The target is the archaeal DNA-directed RNA polymerase subunit Rpo5, or possibly one domain of it.

Target sequence: MSEEPETVQVFNVLNHELVPVHEVLDEDEAKALMARYGVKEDQLPKIQVADPAARAAGARPGDIIRVVRMSPTAGKAVAYRFVVEY

Starting nanobody, numbered sequentially along the chain: QVQLVESGGGLVQAGGSLRLSCAASGNNFSIISMGWYRQTPGSQRELVATIKDLRTNYAGNTNYVDSVKGRFTISGDNAKNTVYLQMSSLKPEDTAVYYCNLLALIIGEMEEKNYWGQGTQVTVSS

The two are predicted to dock like this:
Amino acid sequence: MSEEPETVQVFNVLNHELVPVHEVLDEDEAKALMARYGVKEDQLPKIQVADPAARAAGARPGDIIRVVRMSPTAGKAVAYRFVVEY
Amino acid sequence: QVQLVESGGGLVQAGGSLRLSCAASGNNFSIISMGWYRQTPGSQRELVATIKDLRTNYAGNTNYVDSVKGRFTISGDNAKNTVYLQMSSLKPEDTAVYYCNLLALIIGEMEEKNYWGQGTQVTVSS
Repeated sequence: MSEEPETVQVFNVLNHELVPVHEVLDEDEAKALMARYGVKEDQLPKIQVADPAARAAGARPGDIIRVVRMSPTAGKAVAYRFVVEY
Repeated sequence: QVQLVESGGGLVQAGGSLRLSCAASGNNFSIISMGWYRQTPGSQRELVATIKDLRTNYAGNTNYVDSVKGRFTISGDNAKNTVYLQMSSLKPEDTAVYYCNLLALIIGEMEEKNYWGQGTQVTVSS
């Protein structure tokens, strides 16, 4: 996976409707998510730590990422992924 | 999959009341919020009221557009996955198609998705 988006202008491109925002949940958010929906880490869909968007978010293996797409026409779409390394 | 069943619309005289219902059915989803939107021809769909988590009703849990505050009340029945909109003191301006909305987390995919009812017509005559 290439480390393409890094900063400034690229960050704005990552926030474009075709490039979802990836946010690492803090410890409290991750616990609350799992408790609310009755899921454990191994039940979450996975994303590789090497994924460019996961890297841009500063994710590490064991983190949970919230993936948010915002569109003026399509609205908000949210998904959750557990970060893994092979 | 998740489906929404709406009921309760119709024709009513100004000053009258109607109660809308919307039940969510399906498997492997958790309700984040439900609500009601309305739309007239040629306009965008407008928020009317939302309720977060059907388990409890308190001030931070509900939201209303200003034009319906004091006249409409949103409530939920968590056991039935059902949201209600009690509409009172109805005005001709409330005439619209009312749509139930569900924001749900789909457990297997861990994705939040919006679902919409087919809409129910509310017509308020003078």

All structures and binding outcomes here are computed predictions, not measurements.

The first step tests Glu111Asp + Glu112Ile in the binder's CDR3, and the predicted effect on binding is strongly unfavorable. In the starting design, Glu111 forms a salt bridge with target Arg81 and rests against target Ala79. Glu112 pairs its backbone with that of target Val78 and hydrogen-bonds to target Tyr80. The variant cannot be placed reliably on the target. A shorter acid at 111 or the loss of a polar group at 112 could be responsible, and the starting design remains the current lead.

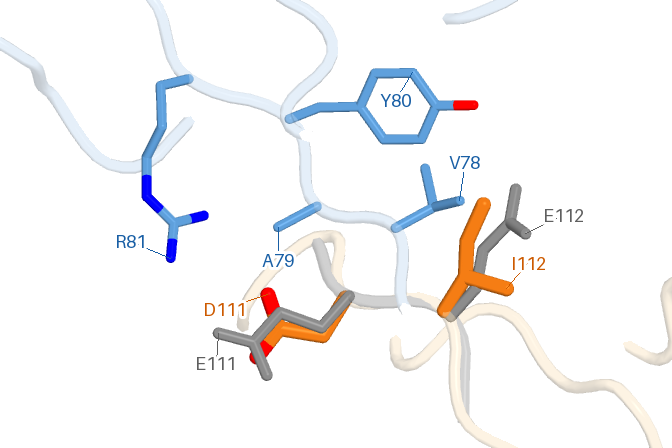
Glu111Asp + Glu112Ile laid onto the earlier design's pose, with old side chains gray, new ones orange and target Val78, Ala79, Tyr80 and Arg81 blue. These views use one predicted model apiece and draw its polar contacts as dashes; some don't hold up in repeat predictions, and the text doesn't count them.

Against the current lead, Ser30Phe + Asn114Tyr ranks higher for predicted binding. In CDR1, Ser30 meets only Tyr37 on a target helix, whereas Phe30 covers both Tyr37 and its neighbor Arg36. In CDR3, Asn114 has no consistent partner, and Tyr114 just reaches target Ala74 and Lys76. Binder Met110 loses its contact with target Leu33. Broader aromatic packing plausibly explains the gain, though neither mutation is tested alone. Both are carried forward.

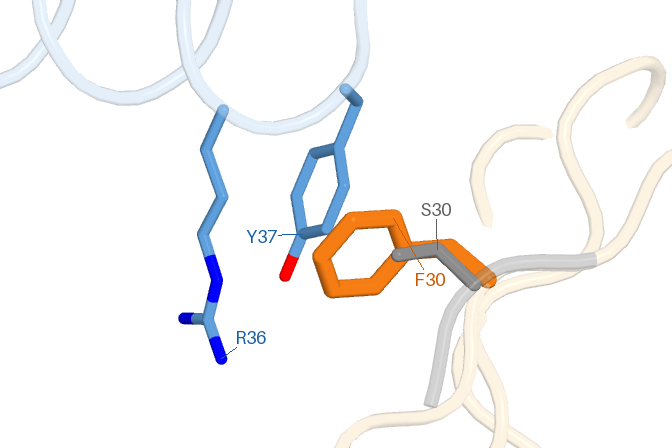
Ser30Phe beside target Arg36 and Tyr37.

With Phe30Leu + Leu105Tyr, the modelled strength of binding shrinks sharply. Leu105, in CDR3, normally sits against target Tyr37 and Tyr80, linking the helix to a strand, while Phe30 lies along the same helix. No dependable complex emerges for the variant, so this step cannot separate the loss of a ring at 30 from the added bulk at 105. Neither mutation is kept.

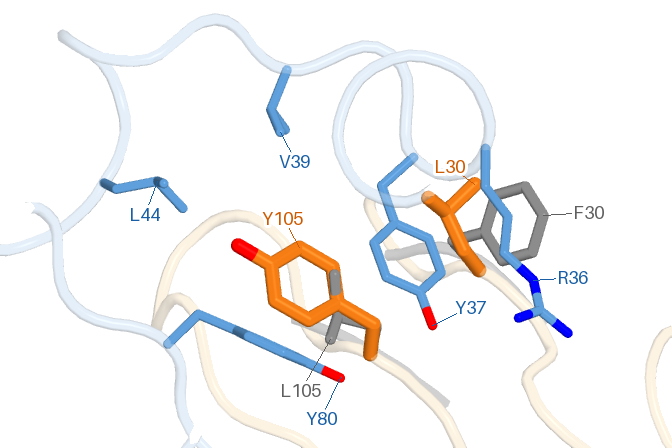
Phe30Leu + Leu105Tyr with target Arg36, Tyr37, Val39, Leu44 and Tyr80.

Glu111Ile gives a worse predicted binder. Isoleucine preserves the contact with target Ala79 but cannot form the salt bridge to target Arg81. Binder Glu112 regains a hydrogen bond to target Tyr80, which does not make up the difference. As a single mutation, this suggests that the charge at 111 contributes something packing alone cannot, and the glutamate stays.

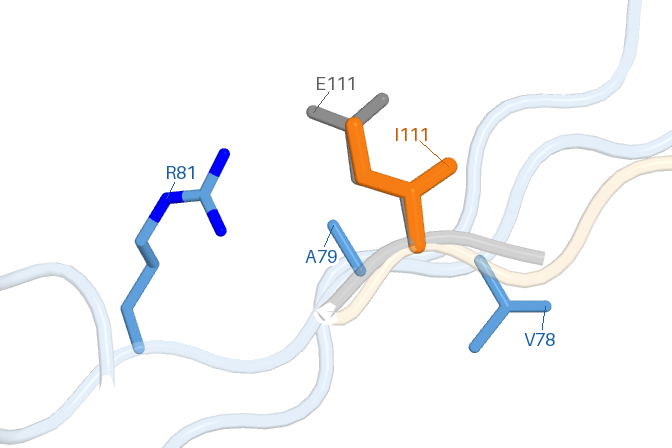
Glu111Ile next to target Val78, Ala79 and Arg81.

For Phe30Glu + Ile107Met, computed binding is much lower. Glu30 still meets target Tyr37 but gives up the packing against target Arg36, and it forms no salt bridge despite the opposite charge. In CDR3, Met107 contacts target Tyr37 as Ile107 does. The visible loss is therefore at 30, although a cost from the more flexible methionine cannot be excluded. The pair is dropped.

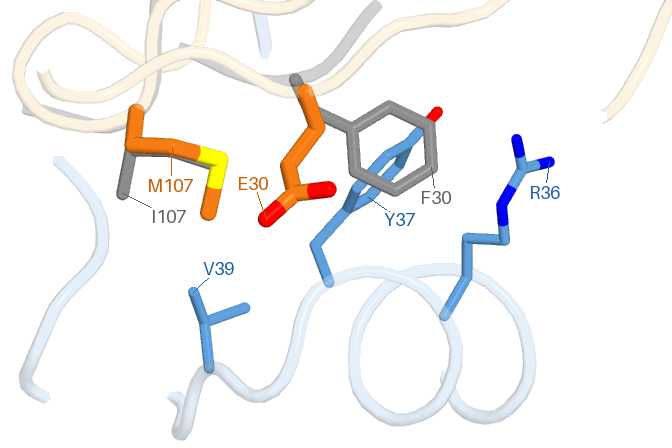
Phe30Glu + Ile107Met with target Arg36, Tyr37 and Val39.

The next step evaluates Phe30Ser + Glu109Ala, and the prediction is unfavorable. Returning to serine again removes the packing against target Arg36. Binder residue 109 hydrogen-bonds to target Arg81 through its own backbone, so alanine retains that bond. The contacts point toward the missing ring, but removing an acid near an arginine may also matter. The current lead is unchanged.

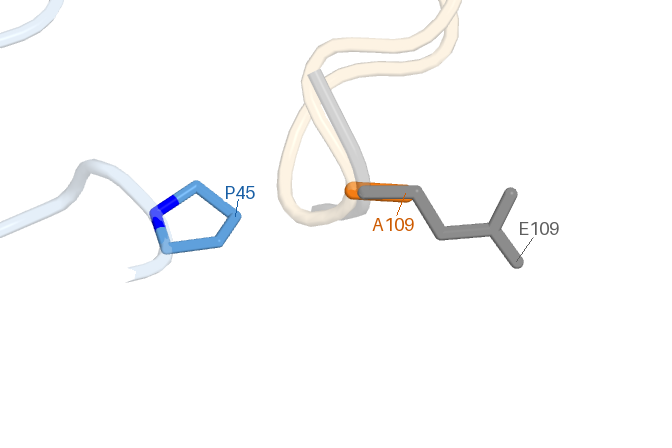
Glu109Ala near target Pro45.

Compared with the current lead, Gly108Gln + Glu112Gln ranks higher for predicted binding. Gln108 only grazes target Pro45, as glycine does. Gln112 keeps the backbone pairing and packing with target Val78, adds a side-chain hydrogen bond to that residue's backbone, and reaches target Ala77. An amide can donate a hydrogen bond where a carboxylate cannot, which may suit this strand.

Elsewhere, binder Glu111 gains a salt bridge to target Arg69, binder Tyr114 bonds to the backbone of target Ala74, and binder Met110 recovers target Leu33. Binder Phe30 slips off target Arg36. Position 112 looks the likelier source of the gain, but it is not isolated, and both mutations are carried forward.

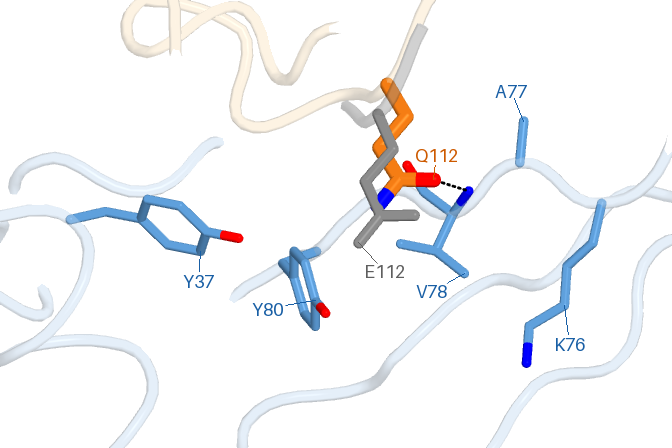
Glu112Gln among target Tyr37, Lys76, Ala77, Val78 and Tyr80.

With Gln108Leu + Glu109Pro, expected binding strength falls steeply. Leu108 makes only a glancing contact with target Gln43, and Pro109 loses the backbone hydrogen bond to target Arg81. The disturbance spreads along CDR3: Ile107 leaves target Tyr37, Met110 leaves target Pro45, and Glu111 loses its bridge to target Arg81. Binder Arg55 also comes close to the like-charged target Arg36. Proline's restricted backbone may distort the loop, and the pair is discarded.

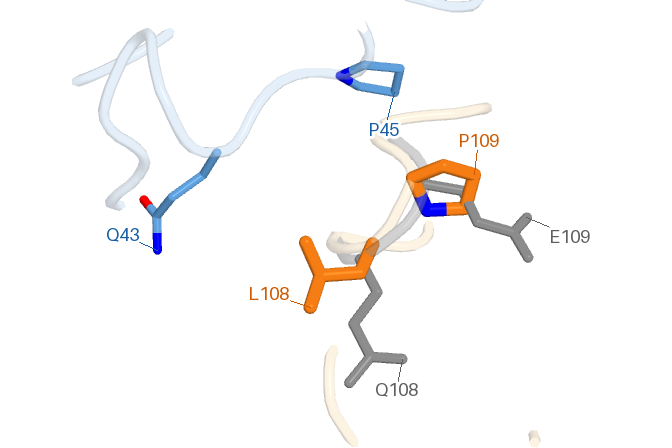
Gln108Leu + Glu109Pro near target Gln43 and Pro45.

Ile32Asp yields a better predicted binder. The CDR1 isoleucine hardly engages target Arg36 and Tyr37, whereas aspartate forms a salt bridge with the arginine and both hydrogen-bonds to and lies against the tyrosine. Binder Phe30 regains target Arg36, while binder Met110 loses target Leu33. A short acid appears well placed to serve the polar ends of both helix residues. Asp32 joins the current lead.

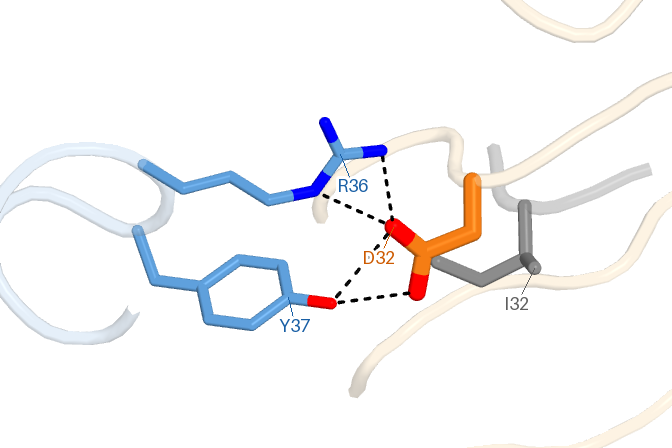
Ile32Asp beside target Arg36 and Tyr37.

For Leu105Val + Tyr114Met, modelled binding is lower. The shorter Val105 keeps target Tyr37 but no longer reaches target Tyr80. In the current lead, Tyr114 rests against target Ala74 and Lys76, with its hydrogen bond now going to the Lys76 backbone; Met114 keeps only Ala74. Binder Gln112 also loses target Ala77 and its side-chain bond to target Val78. Either mutation could contribute, and neither is retained.

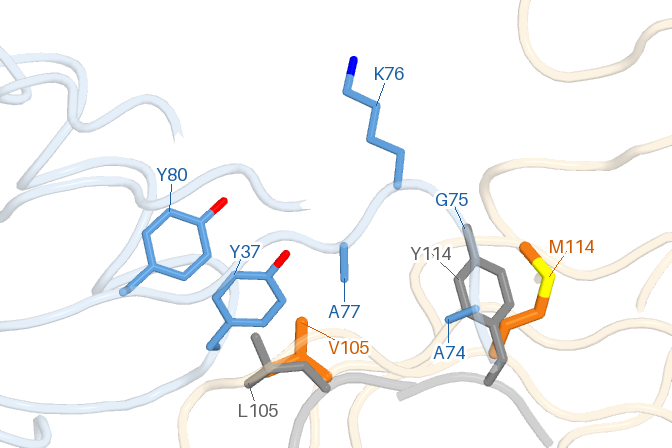
Leu105Val + Tyr114Met with target Tyr37, Ala74, Lys76 and Tyr80.

The computed verdict on Phe30His + Tyr114Trp is neutral. His30 covers target Arg36 and Tyr37 as phenylalanine does. Trp114 keeps the contact with target Ala74 and the hydrogen bond to the backbone of target Lys76, though it stops packing against that lysine. A ring at 30 and a hydrogen-bonding ring at 114 seem to be workable substitutes, at least together. With no clear gain, the current lead stands.

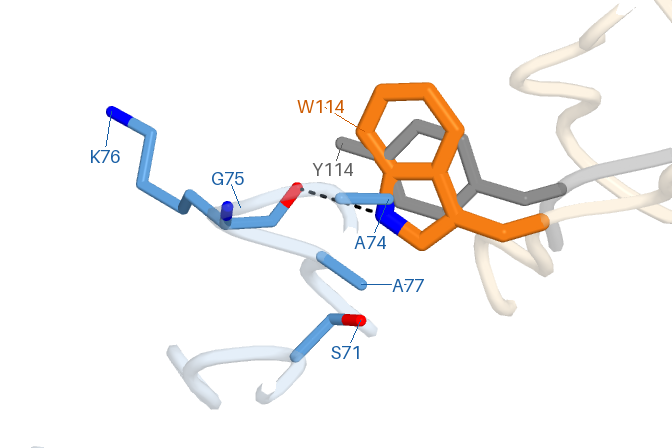
Tyr114Trp with target Ser71, Ala74, Gly75, Lys76 and Ala77.

Set against the current lead, Leu105Tyr ranks far lower for predicted binding. The variant has no reliable bound arrangement, so its new contacts cannot be read. The space that leucine occupies against target Tyr37 and Tyr80 probably cannot take a larger, polar ring. This mutation alone could also account for the earlier result with Phe30Leu + Leu105Tyr. Leucine stays.

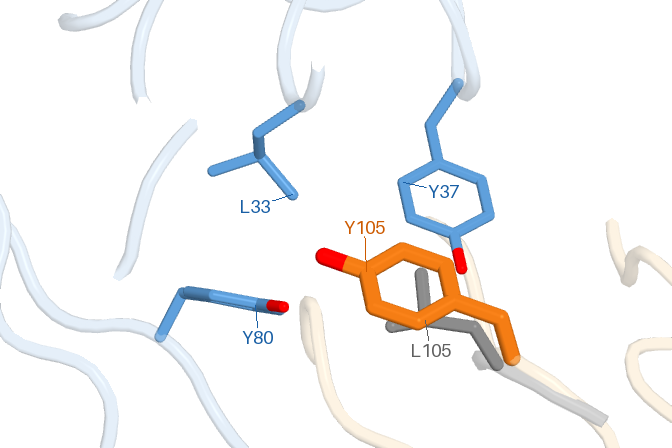
Leu105Tyr near target Leu33, Tyr37 and Tyr80.

With Met110Tyr + Tyr114Ile, predicted binding weakens greatly. Met110 sits in a largely hydrophobic patch formed by target Val39, Leu44, Pro45 and Tyr80, and pairs its backbone with that of Tyr80. Tyr110 keeps the backbone bond and most of the patch but loses the packing against Tyr80. Ile114 retains target Ala74 and loses both the packing and the hydrogen bond at target Lys76. With losses at both sites, the cost cannot be assigned to one, and the pair is dropped.

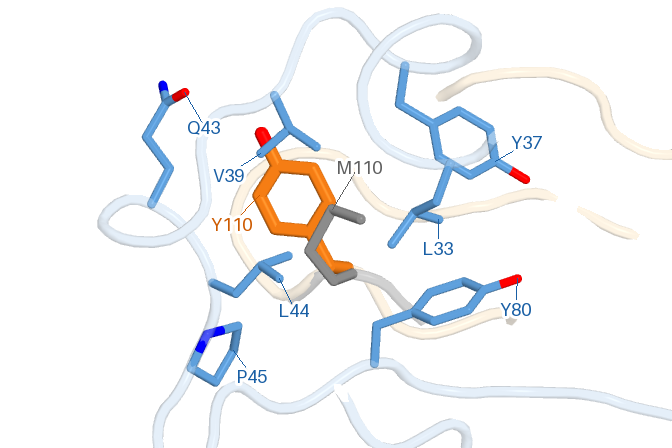
Met110Tyr among target Val39, Leu44, Pro45 and Tyr80.

Met110Trp makes a much worse predicted binder. Like tyrosine, tryptophan holds the backbone bond to target Tyr80 while losing the packing against it, and a new contact with target Tyr37 does not compensate. Binder Phe30 comes away from target Arg36, and binder Arg55 approaches that positive charge. The patch seems to suit a slim, flexible side chain better than a rigid ring, so Met110 is retained.

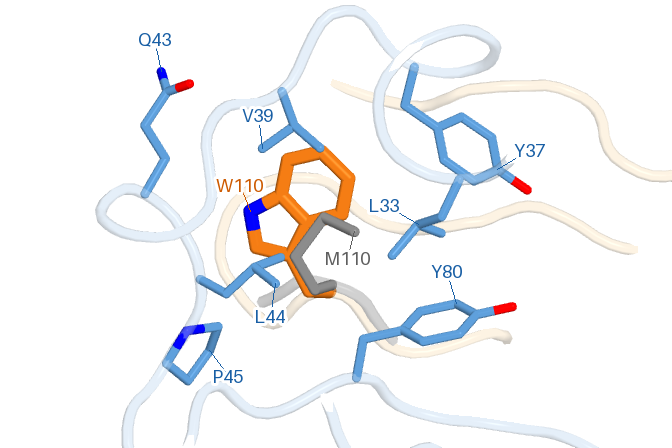
Met110Trp among target Tyr37, Val39, Leu44, Pro45 and Tyr80.

For Phe30Leu + Ile31Arg, expected binding is lower. Leu30 reaches target Tyr37 but not target Arg36, suggesting that hydrophobicity alone does not replace a flat ring. Binder residue 31 only brushes target Arg36 before and after the change, although adding a positive charge near it could carry its own penalty. Neither mutation goes forward.

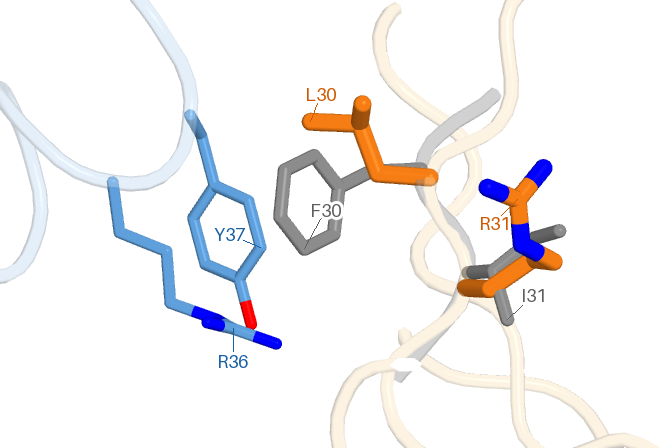
Phe30Leu + Ile31Arg beside target Arg36 and Tyr37.

The following step assesses Asp32Met + Tyr114Phe, and the predicted effect is unfavorable. Met32 loses the salt bridge to target Arg36 and the hydrogen bond to target Tyr37, and binder Phe30 also leaves Arg36. Phe114 spreads across target Ala74, Gly75, Lys76 and Ala77 but has no hydroxyl for the hydrogen bond to the target backbone. Binder Met110 regains target Leu33. The added packing apparently does not repay the polar interactions lost at the two sites, and the current lead holds.

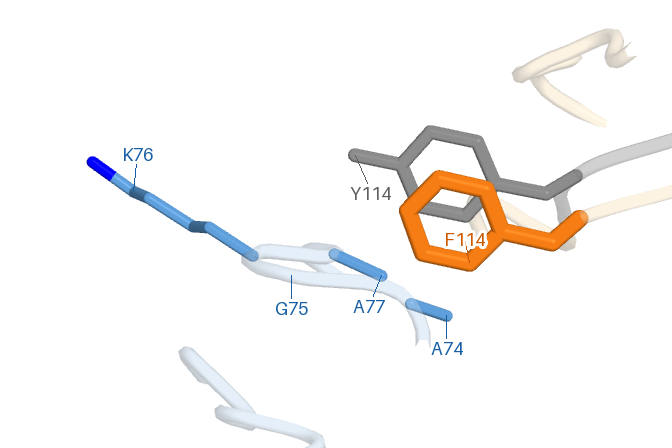
Tyr114Phe with target Ala74, Gly75, Lys76 and Ala77.

Relative to the current lead, Leu105Gly ranks far lower for computed binding. Glycine removes the side chain that spans target Tyr37 and Tyr80 and may also loosen CDR3. No trustworthy placement is found for the variant. Together with the tyrosine result, this suggests that the site needs a close fit and tolerates neither a void nor extra bulk. The mutation is rejected.

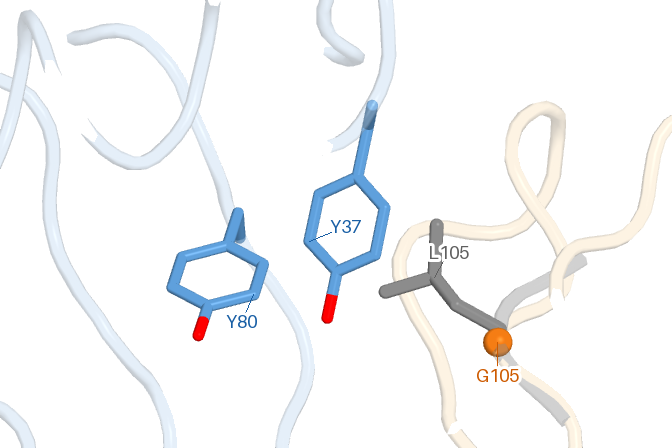
Leu105Gly laid onto the earlier design's pose, with target Tyr37 and Tyr80.

With Phe30Glu + Tyr114Ile, modelled binding strength drops by a large margin. Both mutations repeat their earlier behavior: Glu30 loses target Arg36, and Ile114 loses target Lys76. Binder Ile31 gains a backbone hydrogen bond to target Arg36 and binder Met110 touches target Leu33, but binder Arg55 moves near the like charge of Arg36. Removing both rings probably weakens the hold on the target's helix and on the region around its Ala74 at once. The pair is not kept.

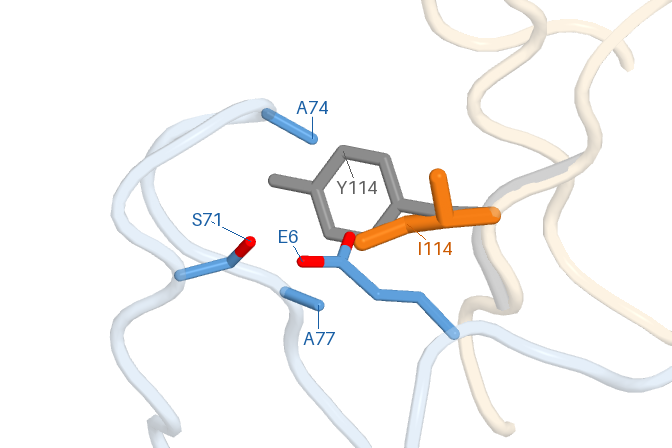
Tyr114Ile with the old binder laid onto the new pose, showing target Glu6, Ser71, Ala74 and Ala77.

Leu105Ile + Gln112Glu produces a far worse predicted binder. The complex is too uncertain for contacts to explain the result. Reverting to glutamate would remove the side-chain donor to the backbone of target Val78, but earlier leads are modelled on the target with Glu112 in place. Suspicion thus falls on isoleucine, whose branching next to the backbone may fit poorly against target Tyr37 and Tyr80, though it is not tested alone. Neither mutation is adopted.

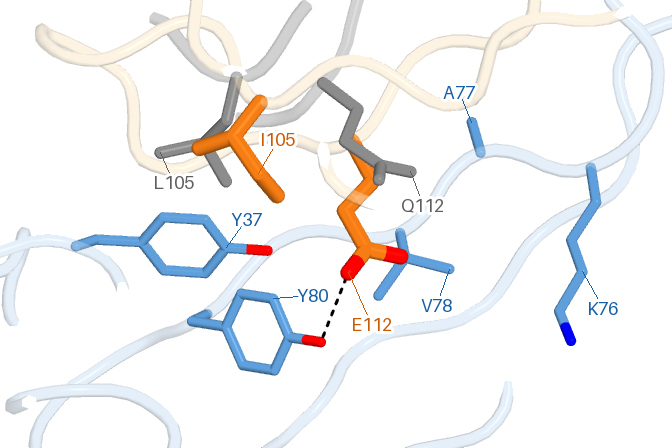
Leu105Ile + Gln112Glu with target Tyr37, Lys76, Ala77, Val78 and Tyr80.

The best design overall is the lead established by Ile32Asp, which carries Ser30Phe + Ile32Asp + Gly108Gln + Glu112Gln + Asn114Tyr. Its predicted binding is far better than that of the starting nanobody, and its interface is modelled with confidence.

Final sequence: QVQLVESGGGLVQAGGSLRLSCAASGNNFFIDSMGWYRQTPGSQRELVATIKDLRTNYAGNTNYVDSVKGRFTISGDNAKNTVYLQMSSLKPEDTAVYYCNLLALIIQEMEQKYYWGQGTQVTVSS

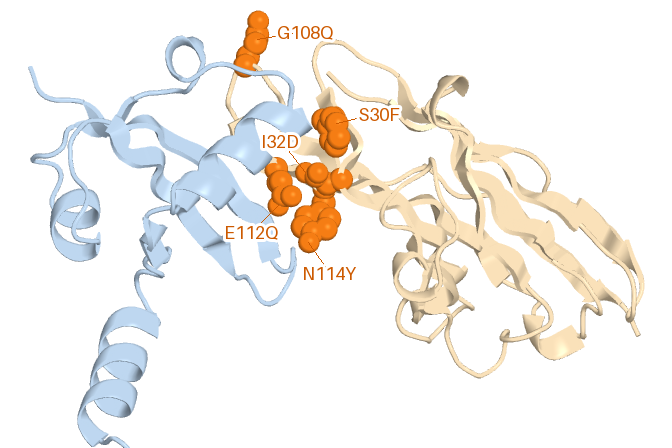
The whole final complex, with the target pale blue, the binder pale orange and the side chains that differ from the start as orange spheres.

The predictions favor a binder that holds the target helix at Arg36 and Tyr37 with CDR1 while laying CDR3 along the target strand from Lys76 to Arg81. At the helix, they favor aspartate at binder position 32, the only gain traced to a single mutation. They also lean toward a ring at binder position 30: phenylalanine and histidine can cover both helix residues, whereas serine, leucine and glutamate reach only target Tyr37.

In the middle of the interface, the favored side chains are nonpolar and closely fitted: binder Leu105 against target Tyr37 and Tyr80, and binder Met110 against target Val39, Leu44, Pro45 and Tyr80. Along the strand, the backbones of binder residues 109, 110 and 112 supply hydrogen bonds, and glutamate at 111 pairs with target Arg69 and Arg81. Glutamine at 112 and a hydrogen-bonding aromatic at 114, tyrosine or perhaps tryptophan, add bonds to the target backbone, though the evidence for these, as for position 30, comes from paired mutations. Binder Gln108 makes little contact and has no demonstrated benefit of its own.

The predictions argue most directly against tyrosine or glycine at binder position 105, tryptophan at 110, and replacing the acid at 111 with isoleucine. Paired mutations also caution against valine or isoleucine at 105, tyrosine at 110, proline at 109, and non-aromatic residues at 30 or 114. Arrangements that bring binder Arg55 close to target Arg36 appear only in variants with much weaker predicted binding and are best avoided.